The target is a DUF1801 domain-containing protein from Microbacteriaceae, and the sequence used may be just one domain of it. The site consists mainly of strands and loops, with a small contribution from a helix. The binder is a 118-residue nanobody. All structures and outcomes described here are computed, and none is an experimental measurement.

Target sequence: MNSTKPSTPDQFFAGLPSGAKVALERLRAVIRTAVPEAEEVLGYGIPTYRLAGKPLVSLGAASKHLSLYVMDTAFADTHAERLAGFDASGGAIRFTPAAPLPADLVQWVVEERVRAVTAA

Starting nanobody: QVQLQESGGGLVQPGGSLRLSCAASGSTSPPDFMGWYRQVPGKERELVATINIFGGTEFADSARGRFTISRGNAKNTVYLQMNNLKPEDTAVYYCWSLFMSRSRGPTWGQGTQVTVSS

Modelled complex:
């Protein structure tokens, strides 16, 4: 077992560099407020939020950026106007601790995903 | 276009081991996620294991503790080590990969048969 790999969402956040930790914990809070019934798990090895077993979004941290992964790879094309000015493509919205995503954008993304998975 | 090439399936006795390999080609960057699903005829494909570009993993309950997943140095290859195999592990195993920055769904391999039989 690799003791440096997180096995829970709390361990994932605890292992982040300070700037990334603050930035992603802000997103964590927005997601938890927007969909309090969503299950937070370590899916795909990263914090993943699921509603009735279906993934909504995930939070990623790379060496040079952070990501809000939307689990719909058509998302950026479908919502190009709303995402204008953000670094978005496919199902990824990239940002940095210095240029965080607005809370209302994150809330809107999560709500769109809730609508998509409940309309099935 | 990204293509997946799989190898390593076969026939094995219960308790035995197999190692599956899969390589993604057709892109200069590695996929954000790679992994393995499996399918028994008449059933939906089910997750076996995934690994992200940073080495984080997820396993199905049926695989946890018996299977391990890893990526090669360039991160465009994924390996599934399957130990202590059981007859219920018999299935076609499909490699898959996903680039989150592209407006396309996941890419699937052609599948490789794993048969566990006494």
């Amino acid at each position: 077992m690799n003791s440096t790999k997180p096995s829970t969402p709390d361990q994932f956040f605890a292992g982040l560099p300070s700037g990334a930790k603050v930035a992603l914990e802000r997103l964590r809070a927005v997601i938890r407020t927007a969909v309090p019934e969503a299950e937070e798990v370590l899916g795909y090895g990263i914090p993943t939020y699921r509603l009735a077993g279906k993934p909504l979004v995930s939070l990623g941290a790379a060496s040079k950026h952070l990501s809000l992964y939307v689990m719909d790879t058509a998302f950026a094309d479908t919502h190009a106007e709303r995402l204008a000015g953000f670094d978005a493509s496919g199902g990824a919205i990239r940002f940095t601790p210095a240029a965080p995503l607005p809370a209302d954008l994150v809330q809107w993304v999560v709500e769109e995903r809730v609508r998509a998975v409940t309309a099935a | 276009q990204v293509q997946l090439q799989e190898s390593g399936g076969g026939l094995v006795q219960p308790g035995g081991s197999l190692r599956l390999s899969c390589a993604a080609s057709g892109s200069t960057s590695p996929p954000d996620f790679m992994g393995w699903y499996r399918q028994v005829p008449g059933k939906e494909r089910e997750l076996v294991a995934t690994i992200n570009i940073f080495g984080g993993t997820e396993f199905a309950d049926s695989a946890r503790g018996r299977f391990t997943i890893s990526r090669g140095n360039a991160k465009n290859t994924v390996y599934l080590q399957m130990n202590n195999l059981k007859p219920e592990d018999t299935a076609v195993y499909y490699c898959w990969s996903l680039f989150m920055s592209r407006s396309r769904g996941p890419t699937w391999g052609q599948g490789t048969q794993v048969t566990v039989s006494s």

Residues are numbered sequentially along each chain, not by an antibody convention. In the starting model, the binder's CDR1 and CDR2 loops lie against the target around Y44 and I46 and also reach R50, A61, A62 and Y69. CDR3 meets target Y69, T73, D77 and the stretch from S89 to R94. Each step mutates the best design so far, called the parent sequence, and is compared with it.

## Step 1: position 102

The mutation is R to D at position 102 in CDR3, where the arginine only grazes target T73 and G90. The variant is predicted to bind much more weakly and is discarded. The model cannot place it reliably on the target. Such light contacts do not explain the loss, although reversing the charge may disfavor a loop that lies near the acidic target D77.

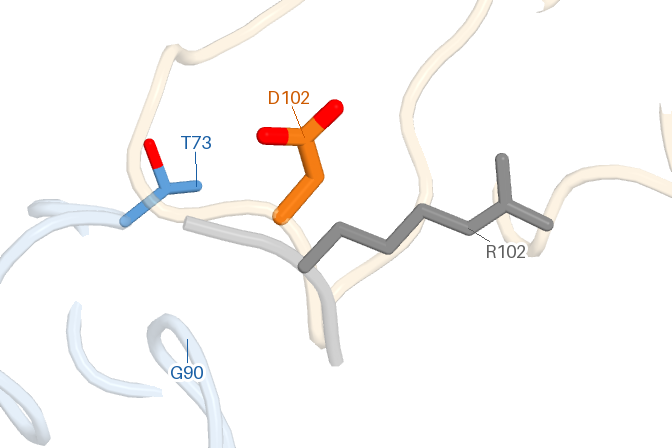
R to D at binder position 102 beside target T73 and G90, with the old side chain gray, the new one orange and target residues blue. In every panel, a dashed line is a polar contact in that particular model; some don't hold up in repeat predictions, and the text doesn't count them.

## Step 2: positions 100 and 101

Two CDR3 mutations come together: M to F at position 100 and S to D at position 101. M100 packs against target Y69, T73 and G91 and forms backbone-to-backbone hydrogen bonds with G91 and A92. S101 bonds to target S89 through backbone and also to R94.

The pair comes out far behind in the prediction, with no dependable binding mode. A rigid ring may not fit where flexible methionine does, or aspartate may upset the serine's bonding geometry. The two effects cannot be separated.

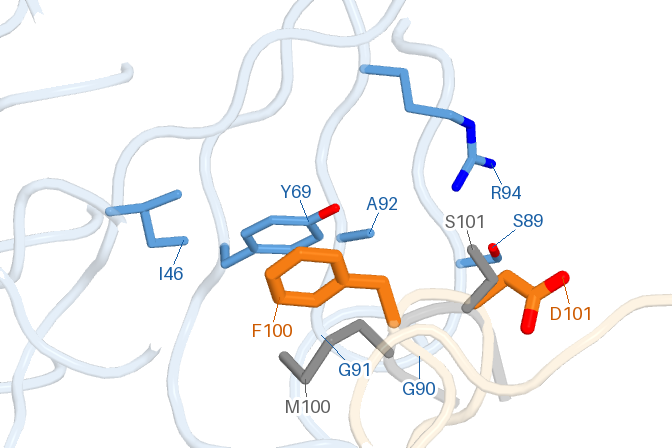
M to F at position 100 and S to D at position 101, with target Y69, S89, G91, A92 and R94.

## Step 3: positions 56 and 58

This step combines G to Y at position 56 with E to Q at position 58, both in CDR2. G56 brushes target Y44 and G45, while E58 hydrogen-bonds to the Y44 backbone and forms a salt bridge with target R50.

The modelled interface deteriorates sharply, leaving the nanobody's placement uncertain. Glutamine lacks the charge for the salt bridge, and tyrosine adds bulk where there was no side chain. Either could be responsible.

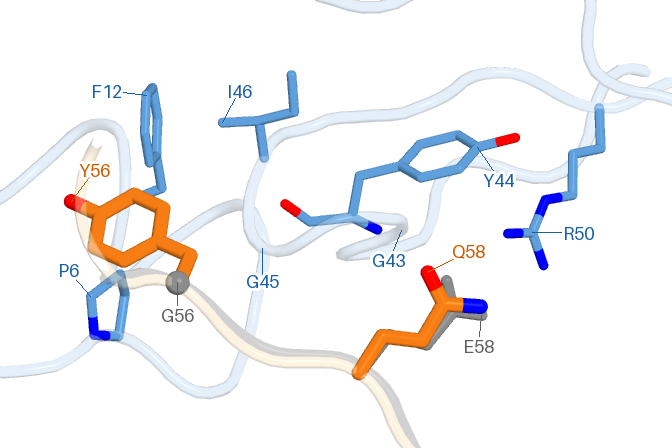
G to Y at position 56 and E to Q at position 58, with target Y44, G45 and R50.

## Step 4: positions 55 and 99

The mutations are G to E at position 55 in CDR2 and F to Y at position 99 in CDR3. G55 makes only glancing contact with target K5, as F99 does with target T73.

The variant is predicted to bind more tightly and becomes the parent sequence. E55 gains a backbone hydrogen bond with K5, while Y99 still just skims T73. The new bond is a plausible contributor, but neither mutation is tested alone.

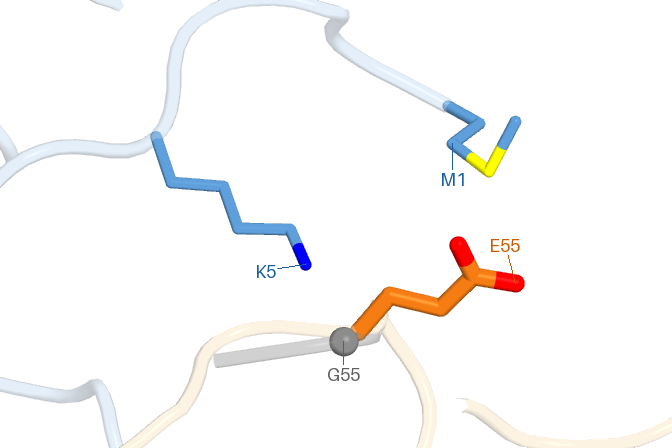
G to E at position 55, with target M1 and K5.

## Step 5: position 54

In CDR2, F to L at position 54 replaces a ring that rests against target A62 in the parent sequence. The change is predicted to be advantageous and is carried forward. L54 makes only light contact with target A61, so added packing does not account for the gain. The smaller hydrophobic side chain may simply let the loop settle more easily.

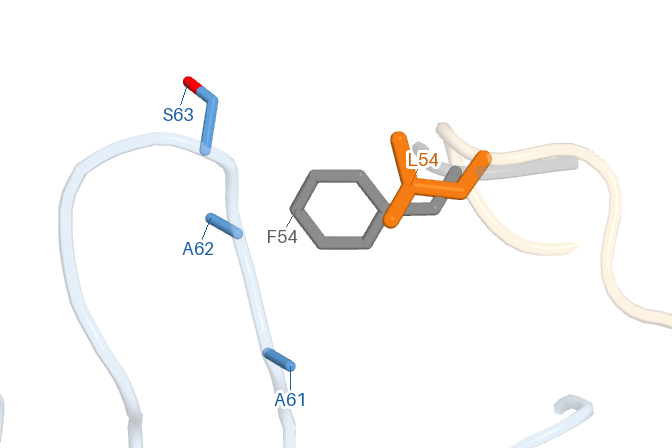
F to L at position 54, with target A61, A62 and S63.

## Step 6: position 101

S to V at position 101 alters the CDR3 serine that hydrogen-bonds to target S89 and R94. This is expected to hurt severely, and no convincing complex emerges. Valine has no hydroxyl to offer R94, and its branching may crowd the neighboring backbone bonds. Together with step 2, this suggests a preference for a small, neutral, polar residue.

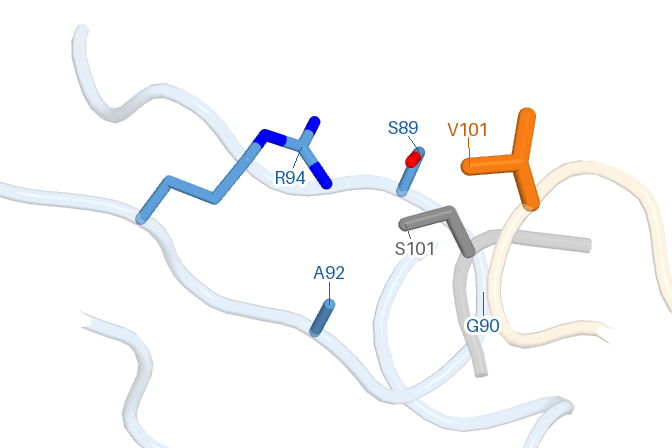
S to V at position 101, with target S89, G90, A92 and R94.

## Step 7: position 33

The mutation is F to D at position 33 in CDR1, whose ring sits against target Y44, I46 and Y69 in the parent sequence. Predicted binding is far weaker, and the model fails to settle on a pose. These target residues form an aromatic and aliphatic patch, where a short, charged side chain would probably lose packing and be costly to bury.

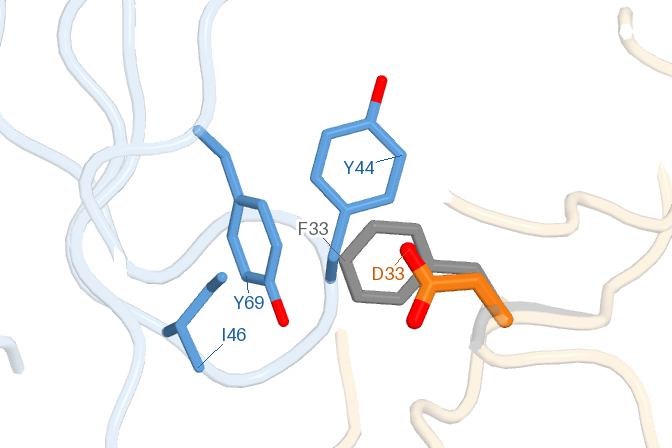
F to D at position 33, with target Y44, I46 and Y69.

## Step 8: position 105

G to L at position 105 adds a side chain to a CDR3 residue that lightly touches target T73. The mutation is predicted to be highly damaging, and the binding mode becomes uncertain. The original contact explains little. Glycine may permit a backbone conformation or a close approach that leucine cannot.

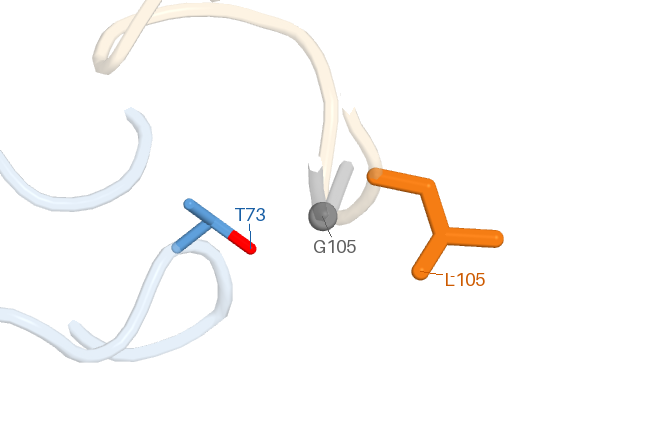
G to L at position 105, with target T73.

## Step 9: position 99

Y to S at position 99 removes the CDR3 ring that skims target T73. The variant comes out behind in the prediction, so Y99 stays. S99 keeps no consistent contact with the target. Since the tyrosine itself makes so little contact, its ring may serve mainly to support the loop.

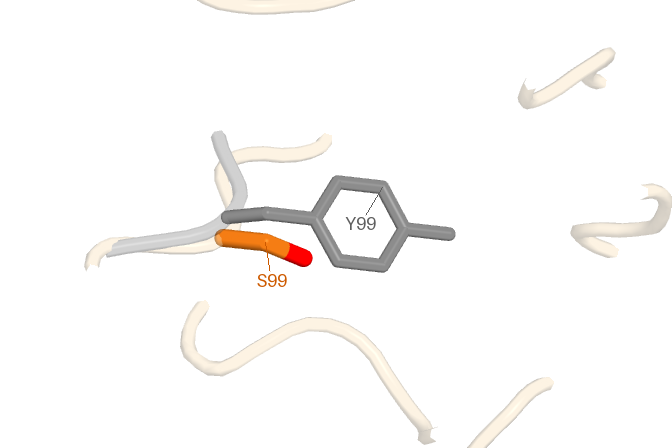
Y to S at position 99, with no target residue near enough to be drawn.

## Step 10: position 54

The mutation is L to P at position 54, where the CDR2 leucine grazes target A61. The modelled interface deteriorates greatly, and no trustworthy arrangement of the two proteins is found. Both phenylalanine and leucine support a complex here, so the likely cause is proline's restricted backbone and missing amide hydrogen, which could distort CDR2.

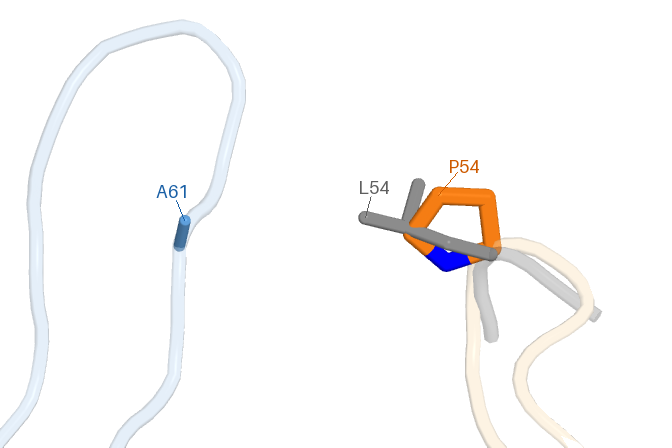
L to P at position 54, with target A61.

## Step 11: position 50

T to F at position 50 changes a CDR2 residue in marginal contact with target Y44. The variant falls far behind the parent sequence in the prediction and cannot be positioned with confidence. A phenyl ring may be too large for the space beside Y44, pushing that residue away from its other binder partners.

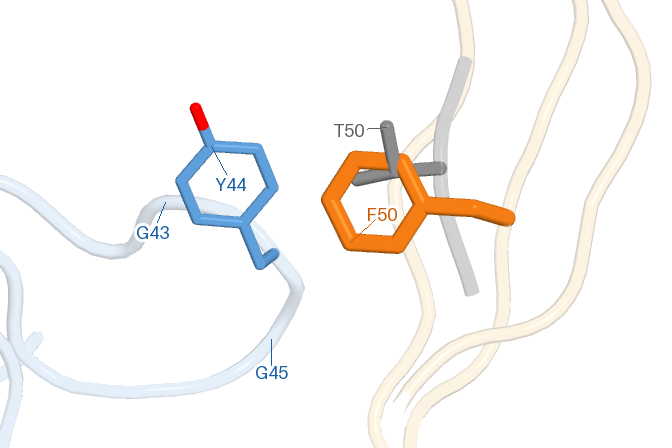
T to F at position 50, with target G43, Y44 and G45.

## Step 12: position 98

In CDR3, L to N at position 98 replaces a leucine that only brushes target T73. Much weaker binding is predicted, without a well-defined pose. The direct contact does not explain so large an effect. Leucine may instead brace CDR3 through hydrophobic packing that polar asparagine cannot supply.

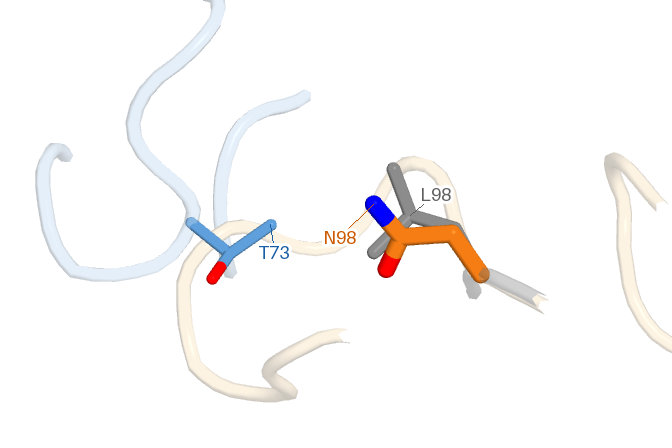
L to N at position 98, with target T73.

## Step 13: position 103

S to T at position 103 adds a methyl group to the CDR3 residue that hydrogen-bonds to target D77. The change is expected to hurt and is not kept. T103 retains the D77 bond, adds a backbone hydrogen bond with target T73 and packs against A74. These extra contacts do not explain the decline, which may reflect strain from the branched side chain.

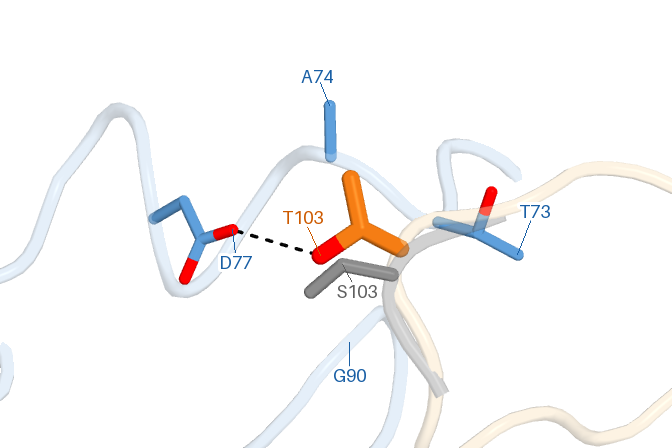
S to T at position 103, with target T73, A74, D77 and G90.

## Step 14: position 104

The mutation is R to P at position 104 in CDR3, where the arginine makes a backbone hydrogen bond with target T73. It is predicted to be severely damaging, and the model offers no reliable complex. Proline cannot donate a backbone hydrogen bond and constrains the chain, so it may break this link or reshape the loop.

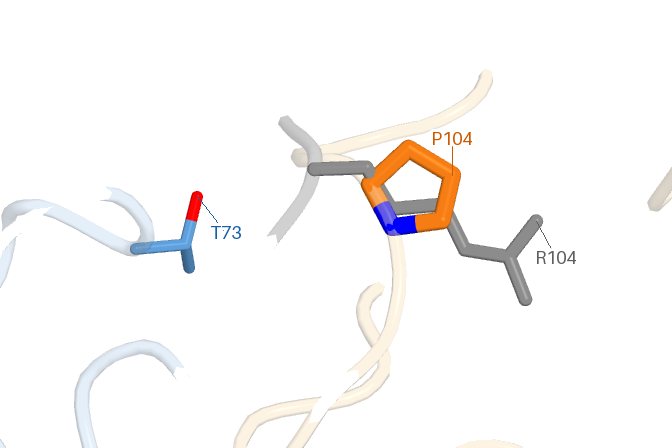
R to P at position 104, with target T73.

## Step 15: position 33

F to Q at position 33 again replaces the CDR1 ring lying against target Y44, I46 and Y69. The variant is predicted to bind far more weakly, with its placement unresolved. Glutamine is neutral and longer than aspartate, yet also fares badly. Loss of the hydrophobic ring therefore seems a better explanation for both results than charge alone.

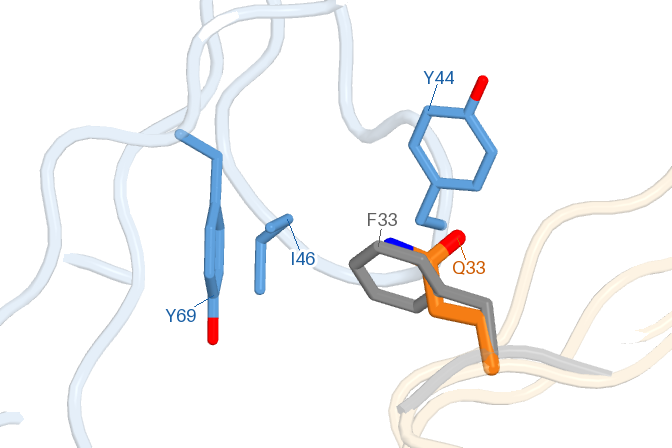
F to Q at position 33, with target Y44, I46 and Y69.

## Step 16: positions 98 and 103

This step pairs L to N at position 98 with S to L at position 103. In the parent CDR3, L98 grazes target T73 and S103 hydrogen-bonds to target D77.

The combination comes out far behind in the prediction and yields no credible pose. Leucine has no hydroxyl for D77, but N98 alone already causes a large predicted loss in step 12. The result shows only that L103 does not rescue it.

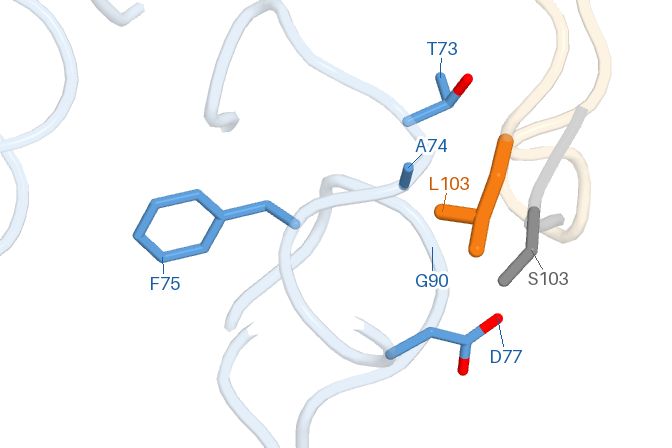
S to L at position 103, with target T73, A74 and D77.

## Step 17: position 105

G to T at position 105 puts a polar side chain on the CDR3 residue that brushes target T73. The modelled interface deteriorates drastically, and the nanobody's orientation is left in doubt. Threonine and leucine differ in size and polarity but share this outcome, which suggests that the loop depends on glycine's flexibility or lack of bulk.

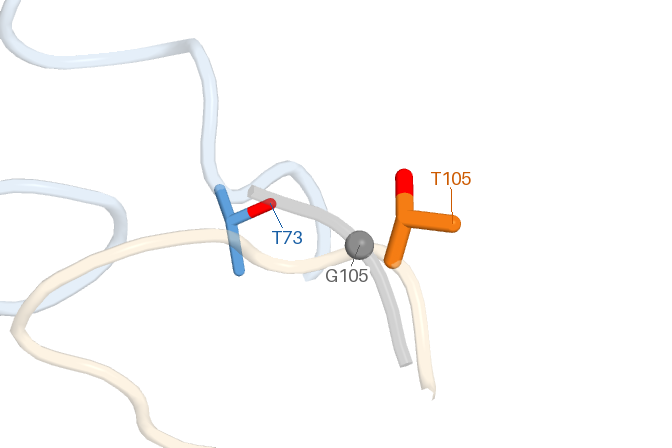
G to T at position 105, with target T73.

## Step 18: position 50

The mutation is T to I at position 50, where the CDR2 threonine makes slight contact with target Y44. The modelled interface improves, and the mutation is kept. I50 now packs against Y44. Isoleucine retains threonine's branched shape while trading the hydroxyl for more nonpolar surface, and it probably fills a space too small for the phenylalanine of step 11.

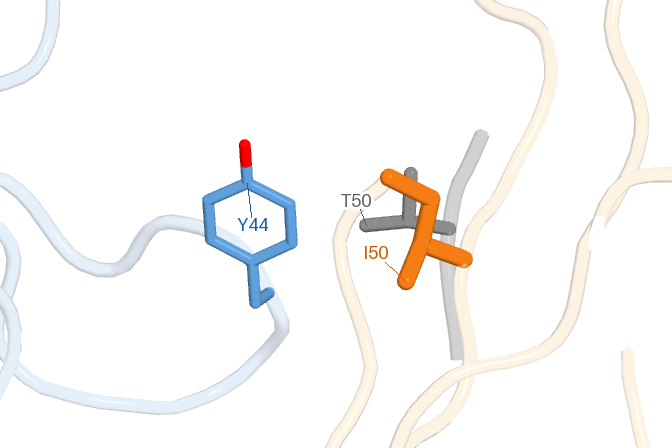
T to I at position 50, with target Y44.

## Resulting design

The best design comes from step 18 and carries four mutations: T to I at position 50, F to L at position 54, G to E at position 55 and F to Y at position 99. It is predicted to bind much more tightly than the starting nanobody, although confidence in the modelled interface is only moderate.

Final nanobody: QVQLQESGGGLVQPGGSLRLSCAASGSTSPPDFMGWYRQVPGKERELVAIINILEGTEFADSARGRFTISRGNAKNTVYLQMNNLKPEDTAVYYCWSLYMSRSRGPTWGQGTQVTVSS

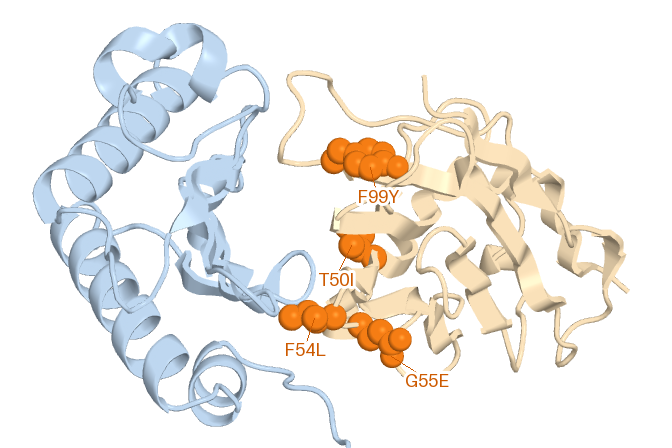
The final complex, with the target pale blue, the binder pale orange and side chains that differ from the start as orange spheres.

## What the predictions favor

The predictions favor hydrophobic packing around target Y44. Binder F33 covers Y44, I46 and Y69, and I50 and W96 also pack against Y44. Position 33 appears to need a large nonpolar side chain, and position 50 a medium aliphatic one. Polar contacts border this patch: binder N52 and E58 hydrogen-bond to the Y44 backbone, and the acidic E58 pairs with target R50.

CDR3 supplies the other anchor. Binder M100 packs against target Y69, M71, T73 and G91 and pairs its backbone with G91 and A92. Small serines suit position 101, facing target S89 and R94, and position 103, facing D77, while binder R104 forms a backbone bond with T73. Among the lightly contacting positions, the models prefer leucine at 54 and 98, an aromatic ring at 99, arginine at 102 and glycine at 105.

The predictions argue against polar residues at positions 33 and 98, a phenyl ring at 50, proline at 54 or 104, aspartate at 102, branched replacements for the serines at 101 and 103, and added bulk at 105.